Student: The target is a Staphylococcus DUF1798 family protein: MYNDMIAVNQAIQQRFQLAKQGHTFNFETEIKPFVAKVDALVSSFKQQFHIVTSYPYFNSHKFNRFIQLIEEVSVECHYKNTSIKVFNDKIKVITHDLNYLKQMSEQKNV

The starting nanobody is: EVQLVESGGGVVQPGRSLRLSCAASGFTFSDYNMHWVRQAPGKGLEWIGNILGSLFTNYNPSLKSLVTISRDDSTNTLYLQMNSLRAEDTAIYYCARSEIGSLEFDYWGKGTLVTVSS

The two are predicted to dock like this:
Amino acid sequence: MYNDMIAVNQAIQQRFQLAKQGHTFNFETEIKPFVAKVDALVSSFKQQFHIVTSYPYFNSHKFNRFIQLIEEVSVECHYKNTSIKVFNDKIKVITHDLNYLKQMSEQKNV
Amino acid sequence: EVQLVESGGGVVQPGRSLRLSCAASGFTFSDYNMHWVRQAPGKGLEWIGNILGSLFTNYNPSLKSLVTISRDDSTNTLYLQMNSLRAEDTAIYYCARSEIGSLEFDYWGKGTLVTVSS
Repeated sequence: MYNDMIAVNQAIQQRFQLAKQGHTFNFETEIKPFVAKVDALVSSFKQQFHIVTSYPYFNSHKFNRFIQLIEEVSVECHYKNTSIKVFNDKIKVITHDLNYLKQMSEQKNV
Repeated sequence: EVQLVESGGGVVQPGRSLRLSCAASGFTFSDYNMHWVRQAPGKGLEWIGNILGSLFTNYNPSLKSLVTISRDDSTNTLYLQMNSLRAEDTAIYYCARSEIGSLEFDYWGKGTLVTVSS
């Protein structure tokens, strides 16, 4: 699960690089199917709410913000006009949280 | 030892479809990103696309309507489906892996030759 969450974070960043290089994503064949896959993964992750919010420093507020940031960047990565600074700041938070969550899941499951 | 072995290449007629396979061994396949790259005669390497984790494919924009990448973690196999093949798709096709969180290829296969010719 966290490997796929890390992979989506990479895929979002790769799409943003393509968008900044001038690639235009087709909404029906590229953006919509990608966002649908992200939404499905997020829905599966939400089943972990009680486990994840039991971790130190990861309450329900942070859980909801983490989900919100992923949902935002999954759309925003497709557009050249997305602010590089704002996008990268969101990615930094997502990346930090994913590293923390993976680390906690490995400790709890040992 | 890490091994990546491509198969399914050969001579095909223009307009036909071909599916290439990449058999992986010596590592936990599901923990790695997988990539396809090709090299046409006399040209440099051309990235075809990848599958990041189990769900997220990305493609070279020039090829995206012609190719589909998938993986089967239960059989440790990566696939490349190619449709509407043209003479310009003649190349050696390689699979490669990278660690989750990285796009640097750390192992490559030996390649499989696809020749599109009437």

How does it sit, numbering each chain sequentially rather than by antibody convention?

Tutor: Every structure and outcome here is computed, with no experimental check. The binder lies mostly against helices. In CDR2, its Phe56 packs against target Val8, Ala11, Phe34, Lys37 and Val38. Binder Asn33 and Gly101 hydrogen-bond to target Gln10, and binder Asn50 and Asn58 to target Gln14. From the framework, Pro61 rests on target Leu18 and His23, while Lys64 forms a salt bridge with target Glu30.

Student: Leu103 in CDR3 just grazes target Gln10. If Leu103Thr were the only difference, would binding remain the same?

Tutor: Yes, it is predicted to stay about the same. The threonine's contacts are uncertain, and the starting design remains the parent sequence.

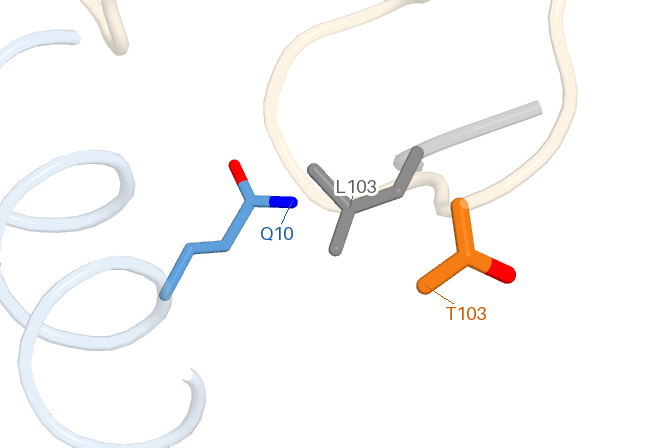
Leu103Thr beside target Gln10, with the old side chain gray, the new one orange and target residues blue. Only one of the repeated predictions is pictured each time, with dashes for its possible hydrogen bonds; a bond that most other predictions lack is treated as absent in the text.

Student: Binder Ser54 hydrogen-bonds to target Asp4 through backbone and side chain, while Ser102 brushes target Gln10. Does Ser54Tyr + Ser102Asn raise, lower or preserve binding?

Tutor: It lowers predicted binding. No reliable pose emerges. Losing serine's compact grip on the carboxylate may matter, but either edit could be responsible.

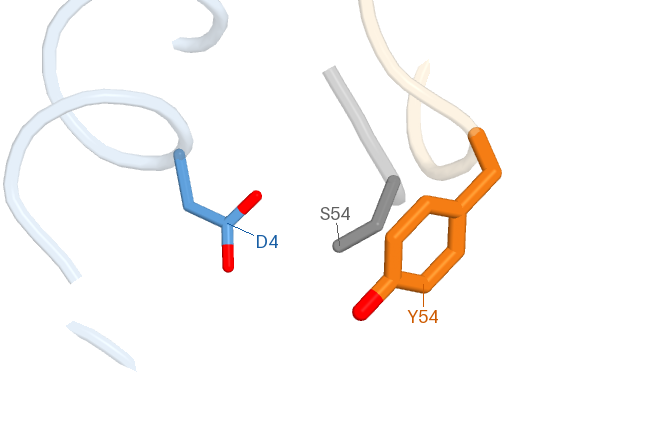
Ser54Tyr beside target Asp4.

Student: Back to binder Leu103 and its faint contact with target Gln10. What is the net effect of Leu103Tyr?

Tutor: A predicted gain, making this the parent sequence. Tyrosine hydrogen-bonds to the backbone of target Gln10, although binder Lys64 loses its hydrogen bond to target His23. The ring probably reaches the helix better than leucine does.

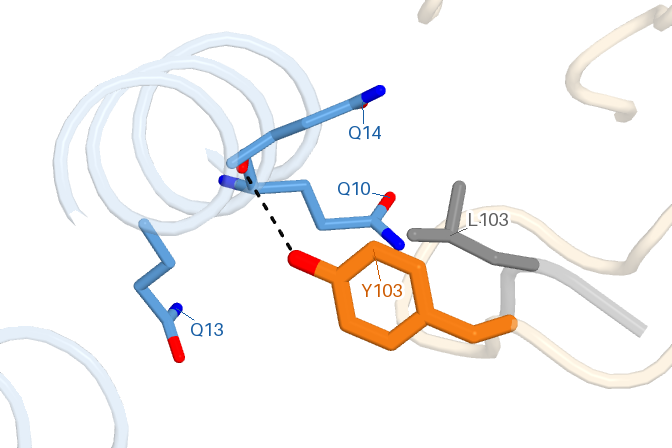
Leu103Tyr with target Gln10, Gln13 and Gln14.

Student: Tyr103 now has that bond, and binder Leu55 bonds through its backbone to target Lys37. Would binding be better or worse after Leu55Gln + Tyr103Phe?

Tutor: Far better, by prediction, and both edits carry forward. Gln55 keeps the backbone bond and also lies against Lys37, while Phe103 packs against target Gln10 and Gln14. Binder Asn58 gains hydrogen bonds to target Arg15 and the Ala11 backbone. The tyrosine hydroxyl seems dispensable, though neither edit can be credited alone.

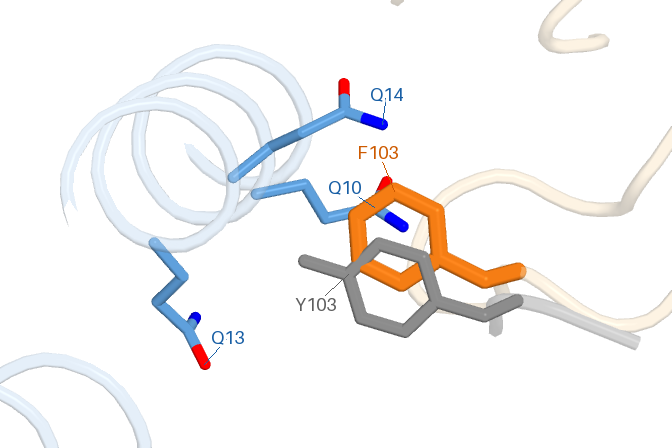
Tyr103Phe with target Gln10, Gln13 and Gln14.

Student: Ile100 in CDR3 rests on target Asn3 and Ile6. With Ile100Tyr alone, would binding remain the same?

Tutor: No, it is expected to decrease. Tyrosine touches target Asn3 and Ala7 but leaves Ile6. A compact aliphatic side chain may fit this patch better than a long ring.

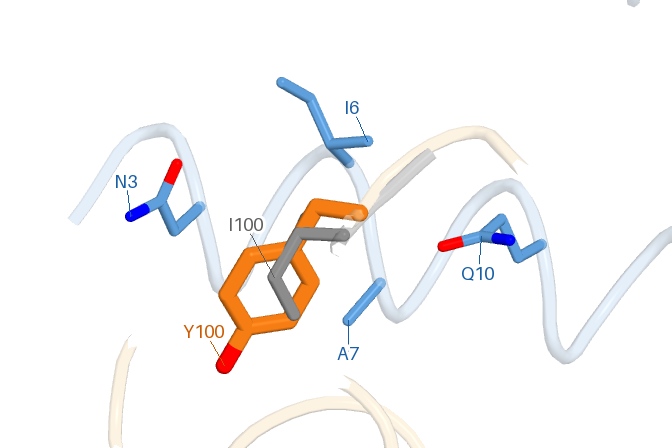
Ile100Tyr with target Asn3, Ile6, Ala7 and Gln10.

Student: Binder Gln55 contacts target Lys37, and the Gly101 backbone in CDR3 bonds to target Gln10. Consider Gln55Glu + Gly101Asn. Does it raise, lower or preserve binding?

Tutor: It lowers predicted binding sharply. Both positions keep their contacts, but Glu55 gains no salt bridge to Lys37, and binder Asn33 and Ser102 lose hydrogen bonds to Gln10. A side chain at 101 may disturb that network, although the glutamate could also contribute.

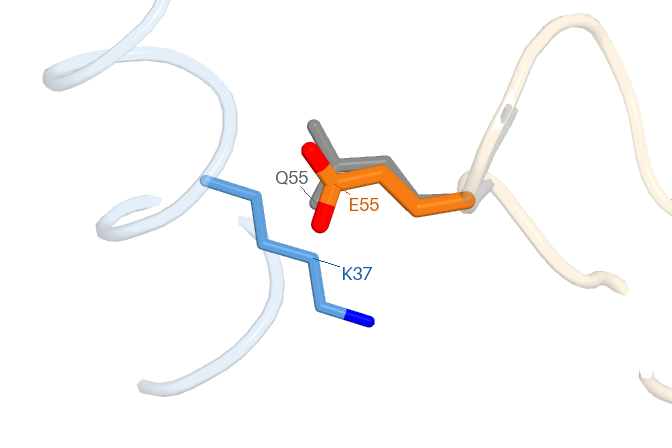
Gln55Glu beside target Lys37.

Student: Leu52 in CDR2 sits on target Gln10 and Ala11, and binder Ile100 on target Asn3 and Ile6. What is the net effect of Leu52Phe + Ile100Asn?

Tutor: A large computed loss, with no dependable structure. Phenylalanine might crowd the helix, asparagine might sacrifice hydrophobic contact, or both.

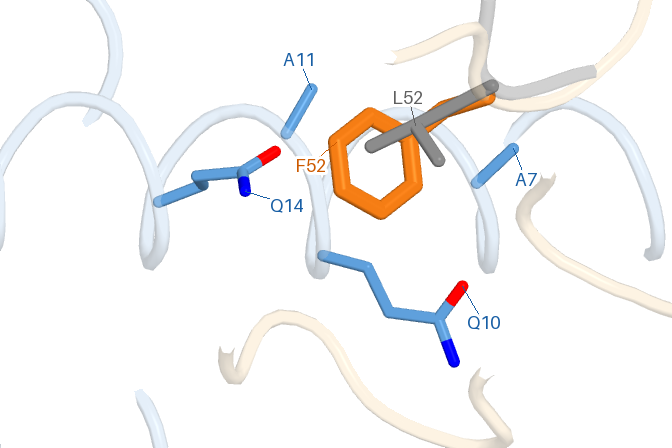
Leu52Phe with target Ala7, Gln10, Ala11 and Gln14.

Student: Asn50 in CDR2 hydrogen-bonds to target Gln14. Would the nanobody bind better or worse after Asn50Leu?

Tutor: Much worse, the prediction says. The variant cannot be placed reliably, but leucine's side chain cannot hydrogen-bond, so it plausibly leaves the Gln14 amide short of a partner.

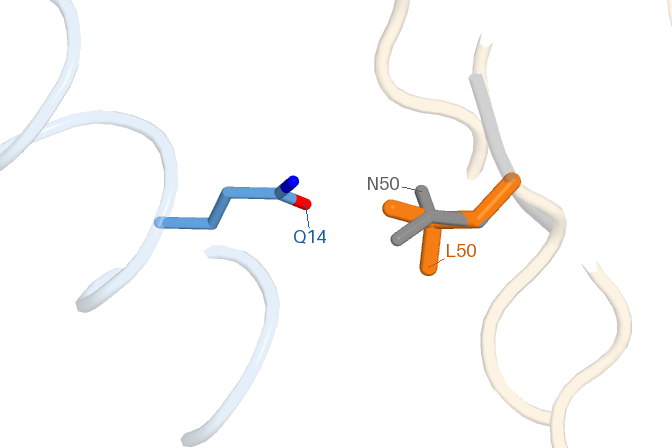
Asn50Leu beside target Gln14.

Student: Binder Leu52 touches target Gln10 and Ala11, and binder Phe103 touches target Gln10 and Gln14. Would binding remain the same with Leu52Phe + Phe103Gly?

Tutor: No, modelled binding falls steeply, and the new contacts are unclear. Both variants containing Leu52Phe fare badly, which casts suspicion on it, but removing the ring at 103 could be costly too.

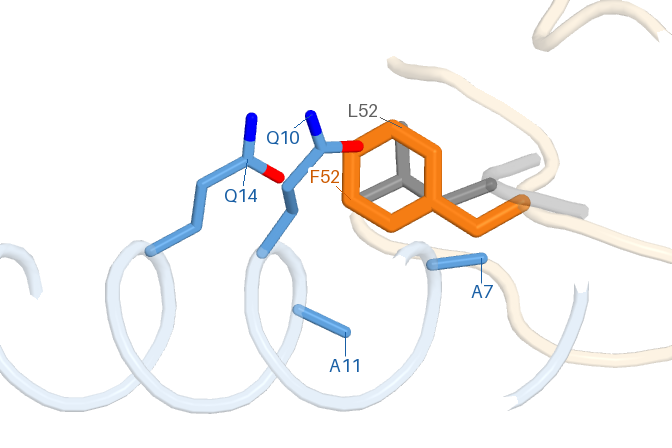
Leu52Phe against target Ala7, Gln10, Ala11 and Gln14.

Student: Thr57 in CDR2 skims target Arg15, and binder Phe103 lies on those two glutamines. Does Thr57Tyr + Phe103Trp raise, lower or preserve binding?

Tutor: It greatly lowers expected binding and leaves the pose unsettled. Both edits add bulk, so crowding is possible at either site.

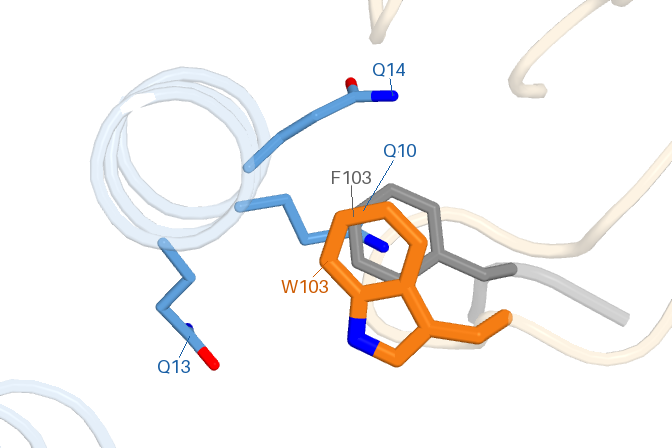
Phe103Trp with target Gln10, Gln13 and Gln14.

Student: Asn58 in CDR2 hydrogen-bonds to target Gln14, Arg15 and the Ala11 backbone. What is the net effect of Asn58Asp?

Tutor: A net gain in predicted binding, and this becomes the parent sequence. Aspartate trades those bonds for packing and a salt bridge with Arg15, while binder Phe103 loses its packing against target Gln14. Pairing opposite charges, with almost no change in size, apparently outweighs the losses.

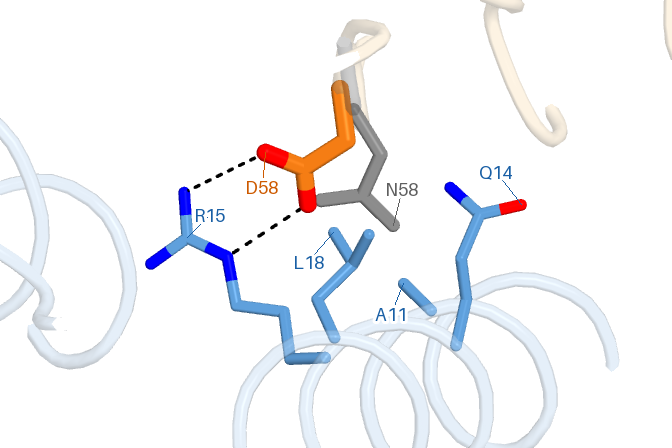
Asn58Asp with target Ala11, Gln14, Arg15 and Leu18.

Student: Binder Leu52 still lies against target Gln10 and Ala11. Would binding be better or worse after Leu52Trp alone?

Tutor: Far worse, as modelled, with no trustworthy pose. There is probably too little room against the helix for a large ring, which also fits the phenylalanine variants.

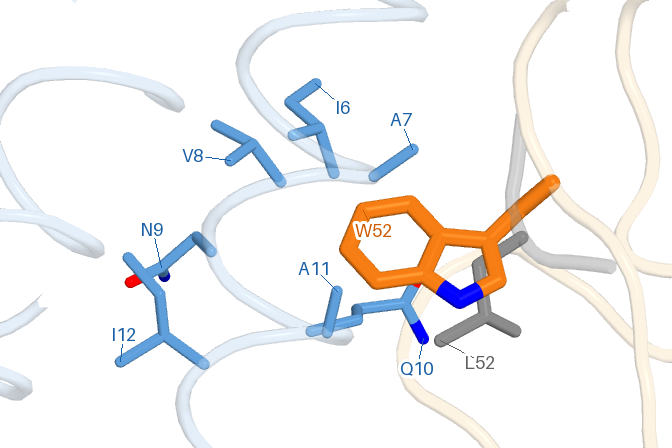
Leu52Trp laid onto the earlier design's pose, with target residues Ile6 through Ile12.

Student: Binder Phe56 nestles among target Val8, Ala11, Phe34, Lys37 and Val38. If Phe56Gln were the only change, would binding hold steady?

Tutor: No, it is predicted to drop heavily. The new contacts are unknown, but a polar amide seems a poor replacement for a ring in this largely hydrophobic pocket.

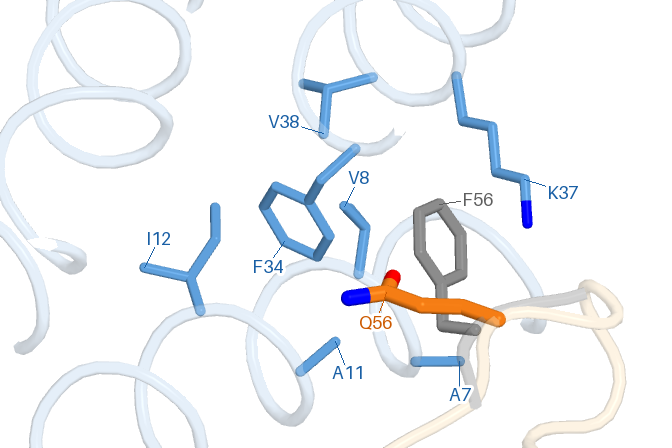
Phe56Gln laid onto the earlier design's pose, with target residues including Val8, Ala11, Phe34 and Val38.

Student: Binder Gly101 bonds through its backbone to target Gln10. Does Gly101Ser raise, lower or preserve binding?

Tutor: It lowers computed binding. Serine only grazes target Ile6 and Gln10, and the bonds to Gln10 from binder positions 33, 101 and 102 disappear. The variant containing Gly101Asn also loses those from 33 and 102, suggesting that the loop needs glycine's small size or flexibility.

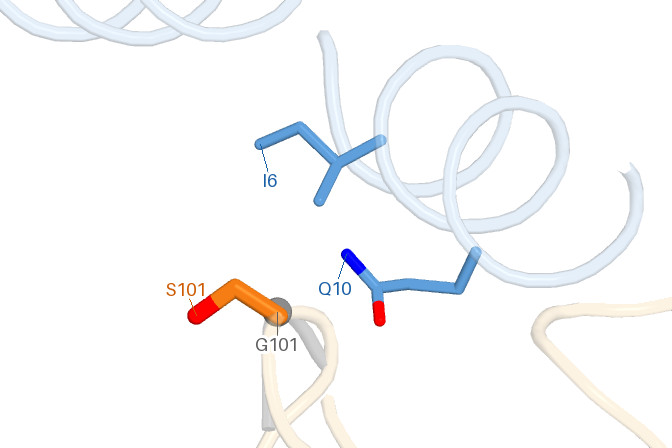
Gly101Ser with target Ile6 and Gln10.

Student: Returning to binder Phe56, in its pocket by target Val8 and Phe34, what is the net effect of Phe56Ser?

Tutor: A large predicted loss, without a clear pose. Serine would presumably leave the pocket mostly empty and, like glutamine, offer little nonpolar surface.

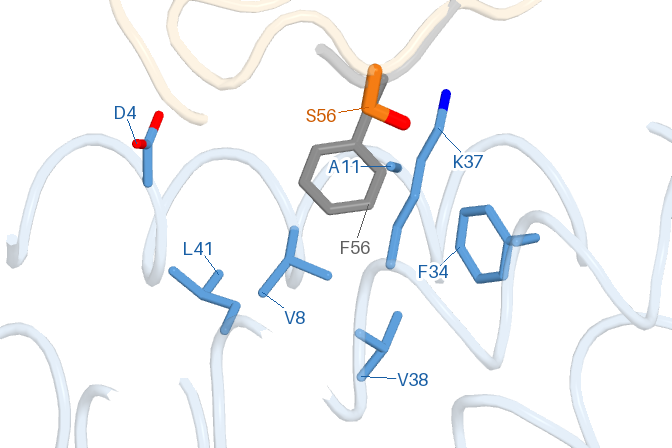
Phe56Ser laid onto the earlier design's pose, with target residues including Val8, Phe34, Val38 and Leu41.

Student: Binder Ile100 now touches target Asn3, Ile6 and Ala7. Would binding be better or worse after Ile100Leu?

Tutor: Neither, it is expected to be similar, so the parent sequence stays. Leucine keeps Asn3 and Ala7, and binder Phe103 regains target Gln14. Since leucine also gives up Ile6, that lost contact alone is unlikely to explain the tyrosine result.

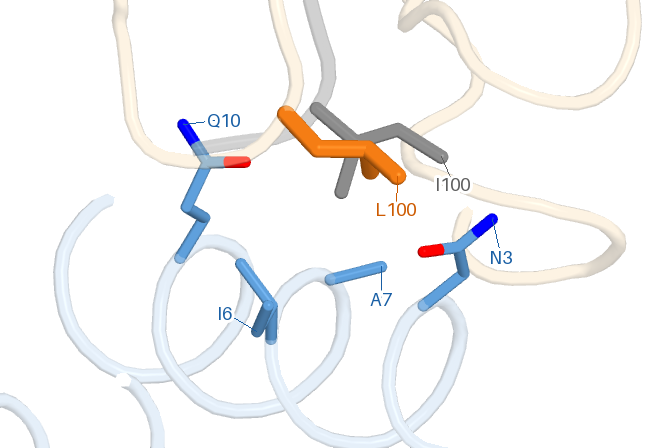
Ile100Leu with target Asn3, Ile6, Ala7 and Gln10.

Student: Which design comes out best overall?

Tutor: The one carrying Leu55Gln + Asn58Asp + Leu103Phe, with a confidently modelled interface and far better predicted binding than the start: EVQLVESGGGVVQPGRSLRLSCAASGFTFSDYNMHWVRQAPGKGLEWIGNILGSQFTDYNPSLKSLVTISRDDSTNTLYLQMNSLRAEDTAIYYCARSEIGSFEFDYWGKGTLVTVSS

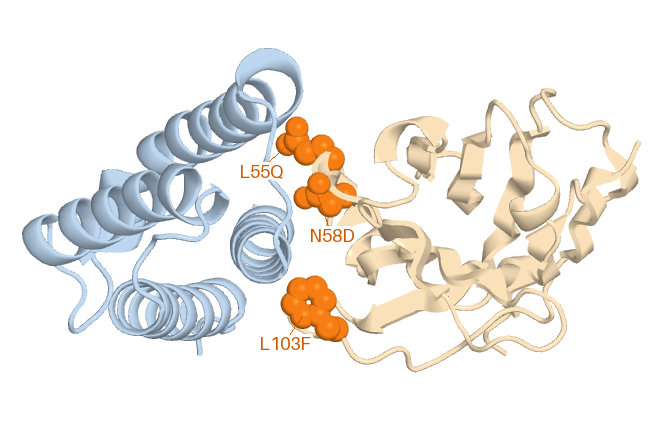
The final complex, with the target pale blue, the binder pale orange and side chains that differ from the start as orange spheres.

Student: So what does this target want from a binder?

Tutor: In CDR2, the predictions favor Phe56 in the hydrophobic pocket, a modestly sized Leu52 against the helix, Asn50 bonding to target Gln14, and a negative Asp58 facing target Arg15. In CDR3, they favor isoleucine or leucine at 100 and glycine at 101, which seems to sustain the hydrogen bonds around target Gln10. Binder Phe103 on that same glutamine and Gln55 along target Lys37 are favored as a pair.

They argue against polar replacements at binder position 56, leucine at 50, large rings at 52 or 100, and a side chain at 101. Extra bulk at 54 or 57, glutamate at 55, asparagine at 100 or 102, and glycine or tryptophan at 103 also look risky, though that evidence comes only from paired edits.